Target, an MmcQ/YjbR family DNA-binding protein from Tessaracoccus: MPHAFDPHHPTLVRVRQLALALPGAAEKLVVGHPAFYTRKVFAYFGMSYKTGDTWTHNPVSVSVLLPDDERLALLEEARCFVPGYIGPAGFVGVLLDDATDWEEIGELLEESFRLTAGARLVAALDGRHRSS

Starting nanobody: QVQLQESGGGLVQPGGSLTLSCAASGYTRSIIIMGWFRQAPGKENEGVAAIFIGDGIATYADSVKGRFTISRDNAKDTVYLRMNSLKPEDTAIYYCASLSALSGPSDEYDYWGQGTQVTVSS

In silico complex, binder last:
């Protein structure tokens, strides 16, 4: 496959750690990209996107599912993008670099998890927050 | 949720042509791939063709390359399988399937149609 991702990229490892800390979360490949899921996928790593006629493949990035108003607000920021293939489903991509606020990324992952995981897993997450 | 409905199956002579349609309904904006599978009596389910809804890139099983064409009409949420130069071994139930951006625990297609019979006989 042209444009293969690095499965050991340090930023992917960090995203994986945050995503897999959520109750019931697991990882698979969807169309060659890491996807984090419970009952449904709540995050993707490295989704390609298009600017004009130019594709950027395997950017260091995480894409999450958000309500339309929050997604549209984030898309006003330069670091955010509409990921290819999954954008119409409601995902927004966030480029990651040395300036990344990892508390924010954790919050985005949790919000996407809350939209997708169902009440039982959301309750499990809320129980962990009280215990910790 | 997504619902898929196939149509266009039937009886055709060897060398003939047939076009299958698959109409998607429901939350179709989540669909990233639609494809066709087939199952002949006594055989395993076989992928035939698939198309990415966003850019139209298509893939084919070796057994149908050059004879079958998958295409899309995104305005109607419909994909087509045009089957030319049909052979008796193409006889099968043809199923439409879709993969969602929100797919669950499986890497496989998550929504399936009911199937449409294609019979190629003299």
């Amino acid at each position: 496959m042209p444009h293969a991702f690095d499965p050991h990229h340090p930023t992917l490892v960090r995203v994986r750690q945050l995503a897999l800390a959520l109750p019931g979360a697991a990882e698979k490949l969807v169309v060659g990209h890491p996807a984090f899921y419970t009952r449904k996928v709540f995050a993707y790593f490295g989704m390609s996107y298009k600017t004009g006629d130019t594709w950027t493949h395997n950017p260091v990035s995480v894409s999450v599912l958000l309500p339309d108003d929050e997604r549209l607000a984030l898309l006003e920021e330069a670091r955010c993008f509409v990921p290819g293939y999954i954008g119409p489903a409601g995902f927004v991509g966030v480029l990651l670099d040395d300036a990344t606020d990892w508390e924010e990324i954790g919050e985005l992952l949790e919000e996407s998890f809350r939209l997708t995981a169902g009440a039982r897993l959301v309750a499990a997450l809320d129980g962990r927050h009280r215990s910790s | 949720q997504v619902q898929l409905q196939e149509s266009g199956g039937g009886l055709v002579q060897p060398g003939g042509s047939l076009t299958l349609s698959c109409a998607a309904s429901g939350y179709t904006r989540s669909i990233i791939i639609m494809g066709w599978f087939r199952q002949a009596p006594g055989k395993e389910n076989e992928g035939v063709a698939a198309i990415f809804i966003g850019d139209g890139i298509a893939t084919y099983a070796d057994s149908v390359k050059g004879r079958f064409t998958i295409s899309r009409d995104n305005a109607k949420d419909t994909v087509y399988l045009r089957m030319n130069s049909l052979k008796p071994e193409d006889t099968a139930i043809y199923y439409c399937a879709s993969l969602s951006a929100l797919s669950g625990p499986s890497d496989e297609y998550d929504y399936w149609g009911q199937g449409t019979q294609v019979t190629v006989s003299s």

The site combined the target's strand residues K28, V30, Y37, Y44 and F91 with its loop residues V31, K40, V41, Y85 and I86 and helical P88 and A89. The nanobody's CDR3 lay against the strands, while CDR1 and CDR2 mainly met the target stretch from Y85 to A89. Numbering runs sequentially along each chain, not by an antibody scheme. All structures and binding effects here were predicted by computation, not measured.

## Mutant 1: S30→F, F52→Y

In CDR1, S30 grazed target A89, and in CDR2, F52 rested against target V31 and Y85. The pair was computed to be strongly unfavorable. No reliable binding pose emerged, so contacts could not show which mutation was responsible.

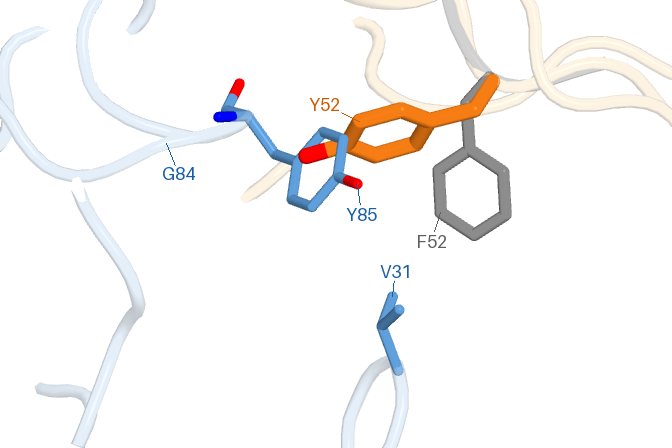
F52→Y overlaid on the parent pose, with the old side chain gray, the new one orange and target V31, G84 and Y85 blue. Only one of the repeated predictions is pictured each time, with dashes for its possible hydrogen bonds; only those that persist from model to model count as bonds in the text.

## Mutant 2: Y27→L, D55→S, G104→A, D107→Y

Y27 hydrogen-bonded to the backbone of target A89, D55 to target Y85, and the G104 backbone to target K28. D107 only brushed target K28 and L29. The modelled interaction got much weaker, and the nanobody could not be placed with confidence. Removing hydrogen-bonding groups may have contributed.

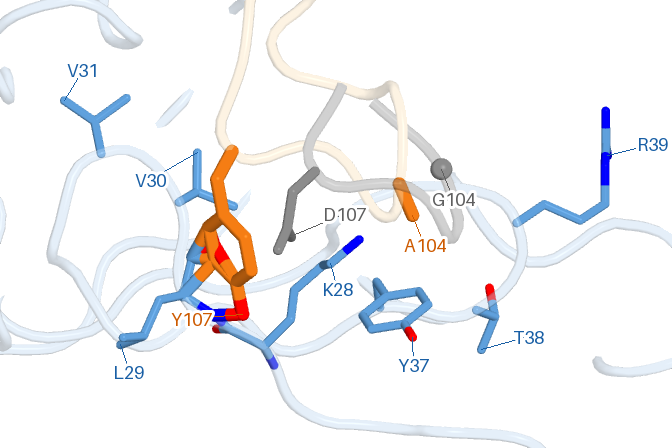
D107→Y and G104→A near target K28, L29 and Y37.

## Mutant 3: I32→F, A101→P, L102→D, S106→N

I32, A101 and L102 lay against target Y85, I86 and F91, respectively. The backbones of A101 and S106 hydrogen-bonded to target Y44 and K28. This mutant was far inferior by the score and had no dependable pose. Proline's missing backbone NH and a charge beside an aromatic ring were both plausible causes.

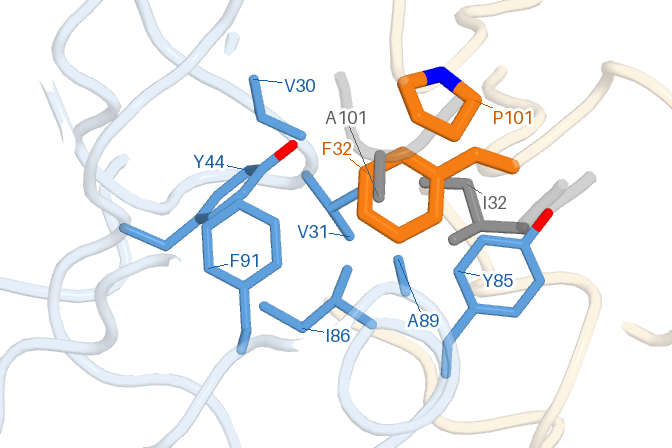
I32→F and A101→P with target Y44, Y85, I86 and F91.

## Mutant 4: F52→Y, S106→N

F52 contacted target V31 and Y85, and the S106 backbone bonded to target K28. Together the mutations were expected to enhance affinity, and both entered the parent sequence. Y52 stayed against target Y85, while N106 only skimmed target K28, so the contacts did not explain the gain. In hindsight, S30→F became the likelier problem in mutant 1.

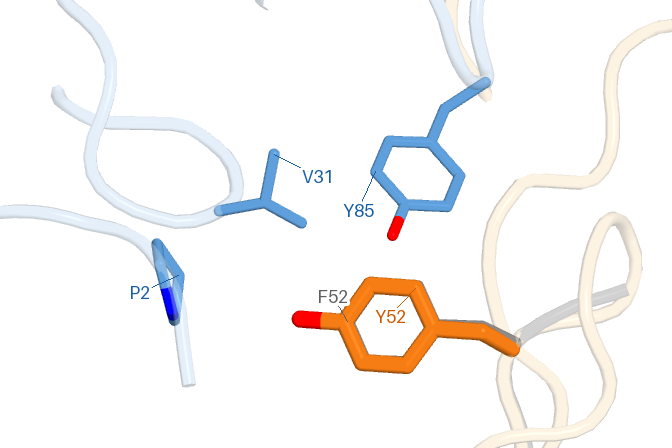
F52→Y beside target P2, V31 and Y85.

## Mutant 5: L99→G, P105→D

In CDR3, L99 lightly touched target V30 and V31, and P105 sat against target Y37. Predicted binding fell sharply, leaving no credible pose. Adding a glycine while removing a proline may have made the loop too flexible.

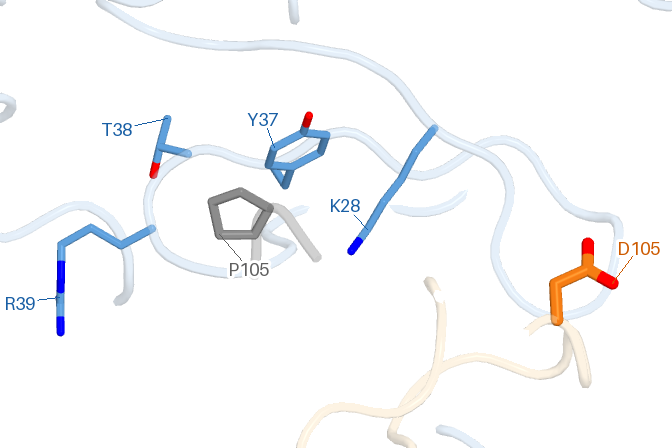
P105→D overlaid on the parent pose near target K28 and Y37.

## Mutant 6: G104→W

G104 met target K28 through a backbone hydrogen bond. Tryptophan was computed to be highly unfavorable, and the complex was left uncertain. The position probably lacked room for a large ring, or needed a backbone shape that glycine adopts easily.

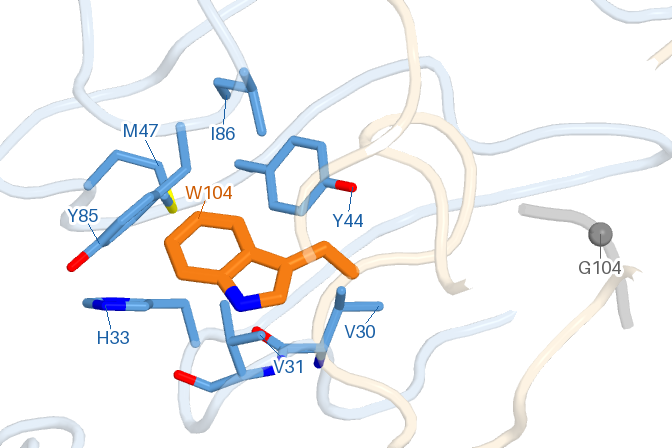
G104→W overlaid on the parent pose among target V30, V31 and Y44.

## Mutant 7: Y52→I

Y52 leaned on target Y85. With isoleucine, the modelled interaction got weaker. I52 still reached that ring, but CDR3 bonding shifted: L102 replaced S103 as the backbone partner of target V41, and S103 held target K28 by its backbone instead of its side chain. An aromatic residue at 52 may have helped seat the whole nanobody.

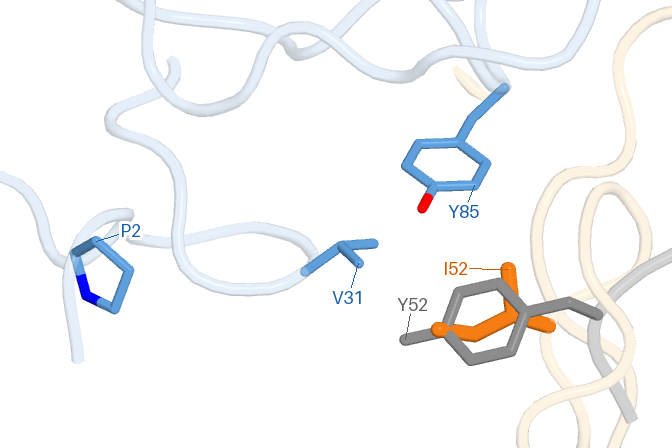
Y52→I beside target P2, V31 and Y85.

## Mutant 8: R29→L, I32→H, Y52→K, S103→I

R29 now grazed target P88 and A89, I32 contacted target Y85 and I86, and Y52 also met Y85. S103 hydrogen-bonded to target K28 and paired backbones with target V41. The set was expected to reduce affinity greatly and gave no trustworthy pose. Polar replacements at 32 and 52 may have suited their largely nonpolar patch poorly.

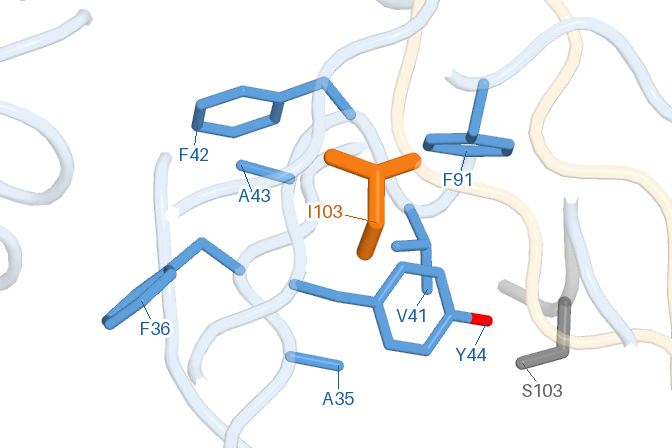
S103→I overlaid on the parent pose near target V41, Y44 and F91.

## Mutant 9: A101→R, S103→Q

A101 touched target I86 and bonded through its backbone to target Y44, while S103 held target K28 and V41. The result was far inferior by the score. The nanobody adopted a different pose, with R101 lacking a stable partner and Q103 just reaching target V41. The longer side chains probably did not fit the original arrangement.

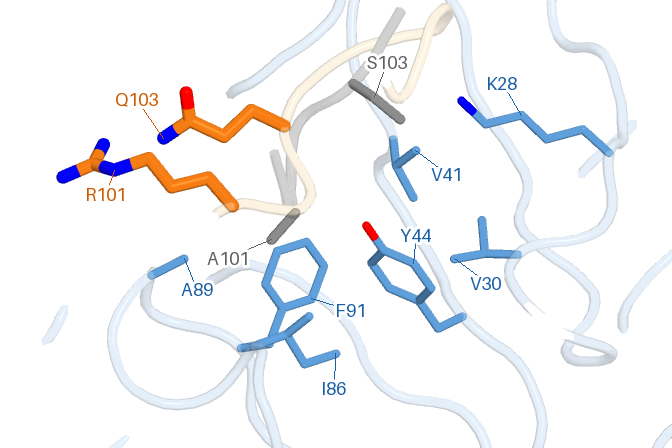
S103→Q and A101→R with target K28, V41, Y44 and I86.

## Mutant 10: Y52→N, L99→Y

Y52 rested on target Y85, and L99 lay at the edge of target V30 and V31. The modelled interaction became much weaker, with no well-defined complex. Losing the ring at 52 was a likely contributor, as in mutant 7, though bulk at 99 could also have mattered.

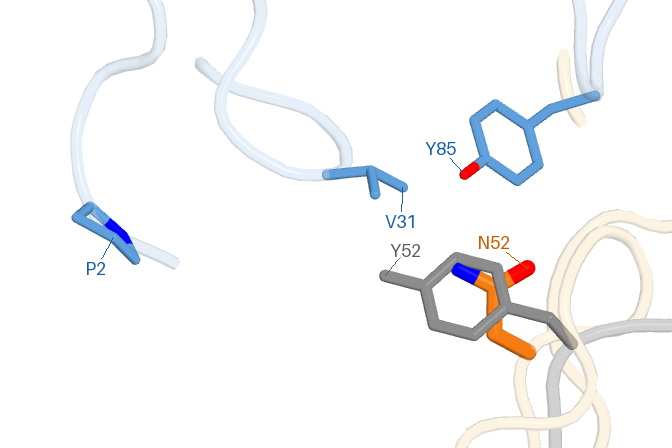
Y52→N beside target P2, V31 and Y85.

## Mutant 11: L102→M

L102 nestled against target K40 and F91. Methionine was computed to be very unfavorable, and no reliable pose remained. Since both residues are hydrophobic, leucine's branched shape was probably what suited this spot.

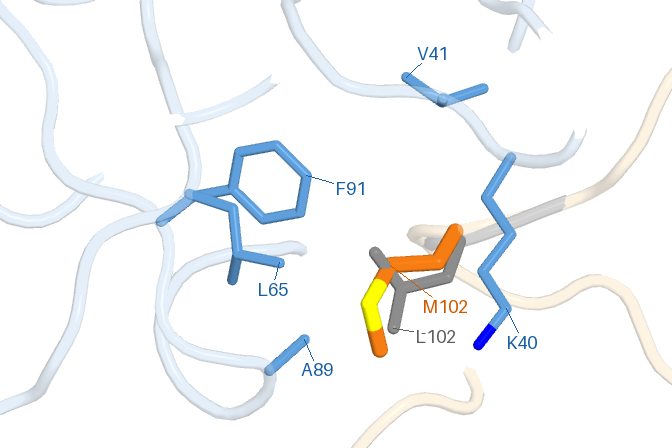
L102→M with target K40, L65 and F91.

## Mutant 12: Y27→L, I32→F

Y27 made only marginal contact with target A89, whereas I32 packed against target Y85 and I86. A large loss of affinity was predicted, without a convincing pose. Crowding by F32 seemed plausible, although neither mutation was tested alone.

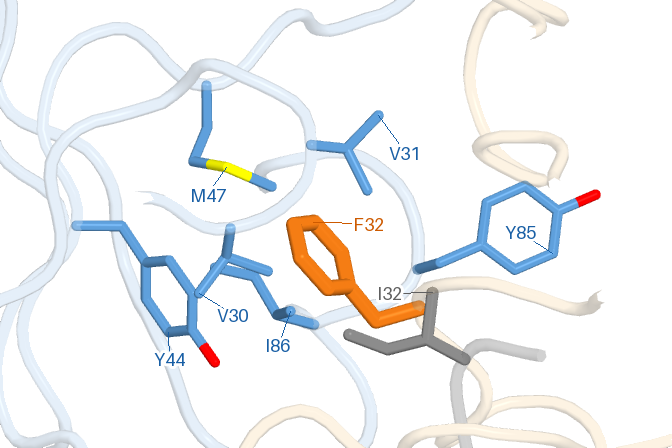
I32→F near target V31, Y85 and I86.

## Mutant 13: Y27→F, R29→F, D55→V, G104→L

Y27 brushed target A89, and R29 brushed target P88 and A89. D55 hydrogen-bonded to target Y85, as the G104 backbone did to target K28. By the score, this mutant was greatly inferior, and its placement was uncertain. Valine could not supply the D55 side-chain bond, and leucine may have crowded position 104.

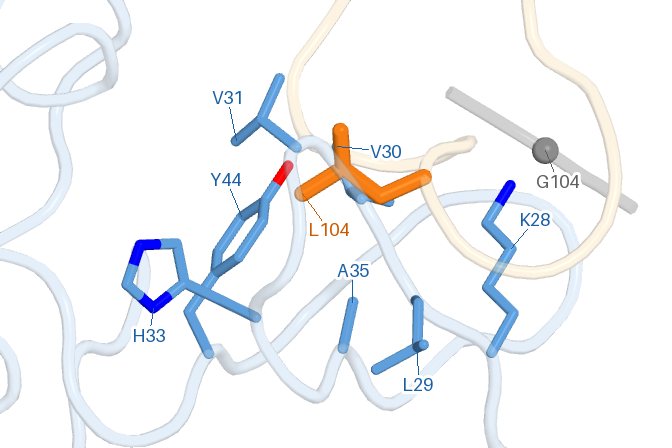
G104→L overlaid on the parent pose near target K28, V30 and Y44.

## Mutant 14: A101→L

A101 sat against target I86, its backbone bonded to target Y44. Leucine was expected to reduce affinity severely. No dependable pose was found, which suggested, along with mutant 9, that only a small side chain fitted here.

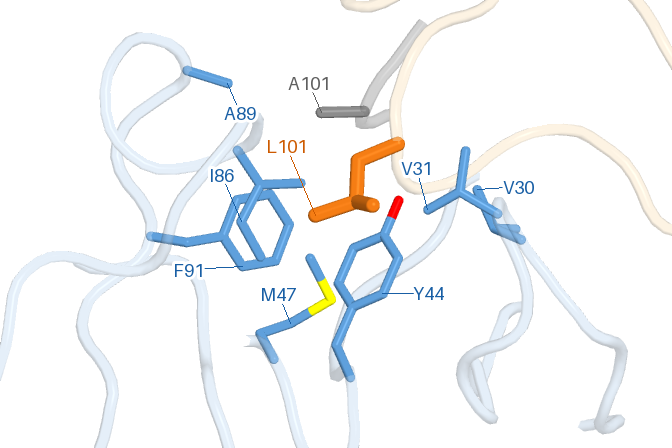
A101→L overlaid on the parent pose among target Y44, I86 and F91.

## Mutant 15: R29→V, I32→E, S100→I, N106→D

I32 contacted target Y85 and I86. The others made glancing contacts: R29 with target P88 and A89, S100 with target Y44, and N106 with target K28. The combination was computed to be strongly unfavorable and yielded no clear binding mode. Putting glutamate's charge into nonpolar packing was one possible cause.

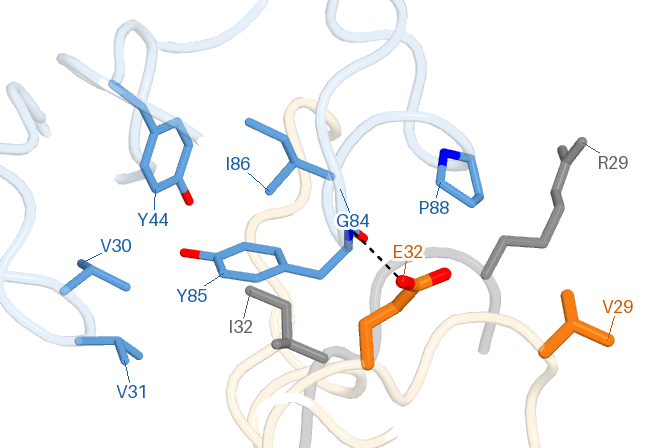
I32→E and R29→V with target Y85, I86 and P88.

## Mutant 16: S103→T

The S103 side chain hydrogen-bonded to target K28, and its backbone paired with target V41. The modelled interaction got stronger, and T103 joined the parent sequence. It kept the backbone pairing but exchanged the K28 bond for packing against target V30, while R29 settled onto target P88. Threonine's extra methyl group probably supplied nonpolar contact without much bulk.

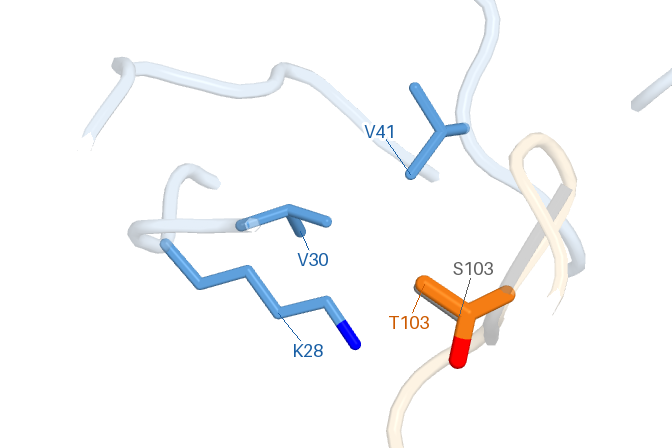
S103→T with target K28, V30 and V41.

## Mutant 17: Y27→L, S30→D, G54→Q, S100→G

In this parent, Y27 bonded to the backbone of target A89. S30 grazed target A89, S100 grazed target Y44, and G54 had no consistent partner. The mutant was superior by the score, and all four mutations were carried forward. Q54 lay against target Y85 and hydrogen-bonded to its backbone, L27 lost steady contact, and D30 and G100 stayed peripheral. The reach of glutamine's amide offered a possible explanation, but its effect was not isolated.

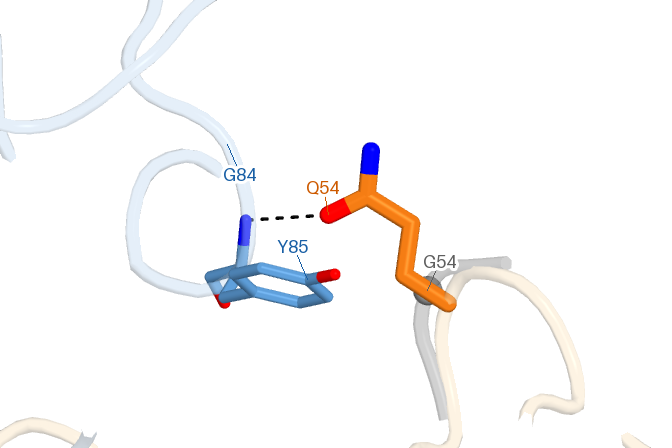
G54→Q beside target G84 and Y85.

## Mutant 18: R29→Y, L102→M, T103→S, N106→Y

R29 rested on target P88, L102 on target K40 and F91, and T103 on target V30. The T103 and N106 backbones bonded to target V41 and K28, respectively. Expected affinity dropped steeply, and no reliable pose emerged. L102→M had been damaging alone and T103→S undid a gain, so both probably contributed.

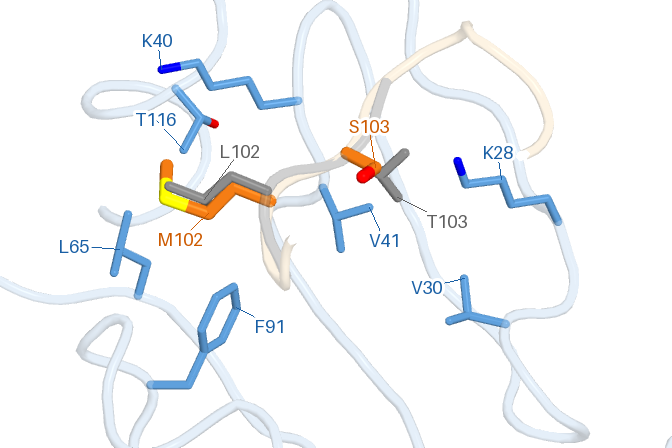
L102→M and T103→S with target V30, K40, V41 and F91.

## What the predictions favored

Mutant 17 was the best design, far superior to the start by the score and with a confidently predicted interface. It carried Y27→L, S30→D, F52→Y, G54→Q, S100→G, S103→T and S106→N.

Final nanobody: QVQLQESGGGLVQPGGSLTLSCAASGLTRDIIIMGWFRQAPGKENEGVAAIYIQDGIATYADSVKGRFTISRDNAKDTVYLRMNSLKPEDTAIYYCASLGALTGPNDEYDYWGQGTQVTVSS

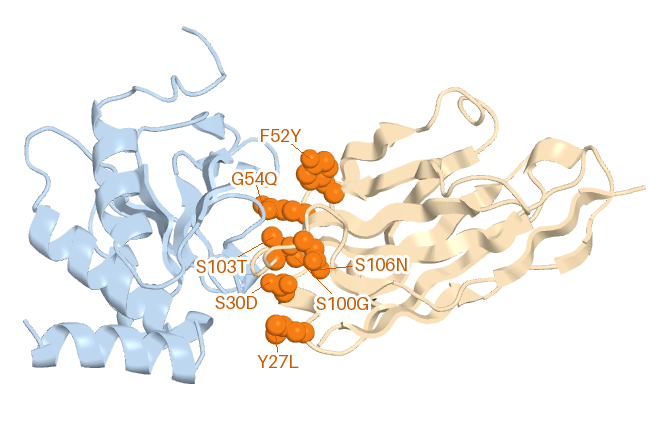
The final complex, with the target pale blue, the nanobody pale orange and side chains that differ from the start as orange spheres.

The predictions favored a compact CDR3 whose backbone hydrogen-bonded to target Y44, V41 and K28. The preferred side chains were a small alanine at 101 against target I86 and F91, branched leucine at 102 against target K40 and F91, and threonine at 103 against target V30. Glycine remained at 104, and proline at 105 against target Y37.

Around target Y85, they favored aliphatic I32, aromatic Y52 and the hydrogen-bonding pair Q54 and D55, with R29 nearby on target P88. Apart from position 52, that evidence came from contacts and combined mutations.

The clearest things to avoid were bulk at 101 or 104, methionine at 102 and, less severely, isoleucine at 52. Charged or larger residues at 32 and larger ones than threonine at 103 also looked risky, though they were tried only in combination.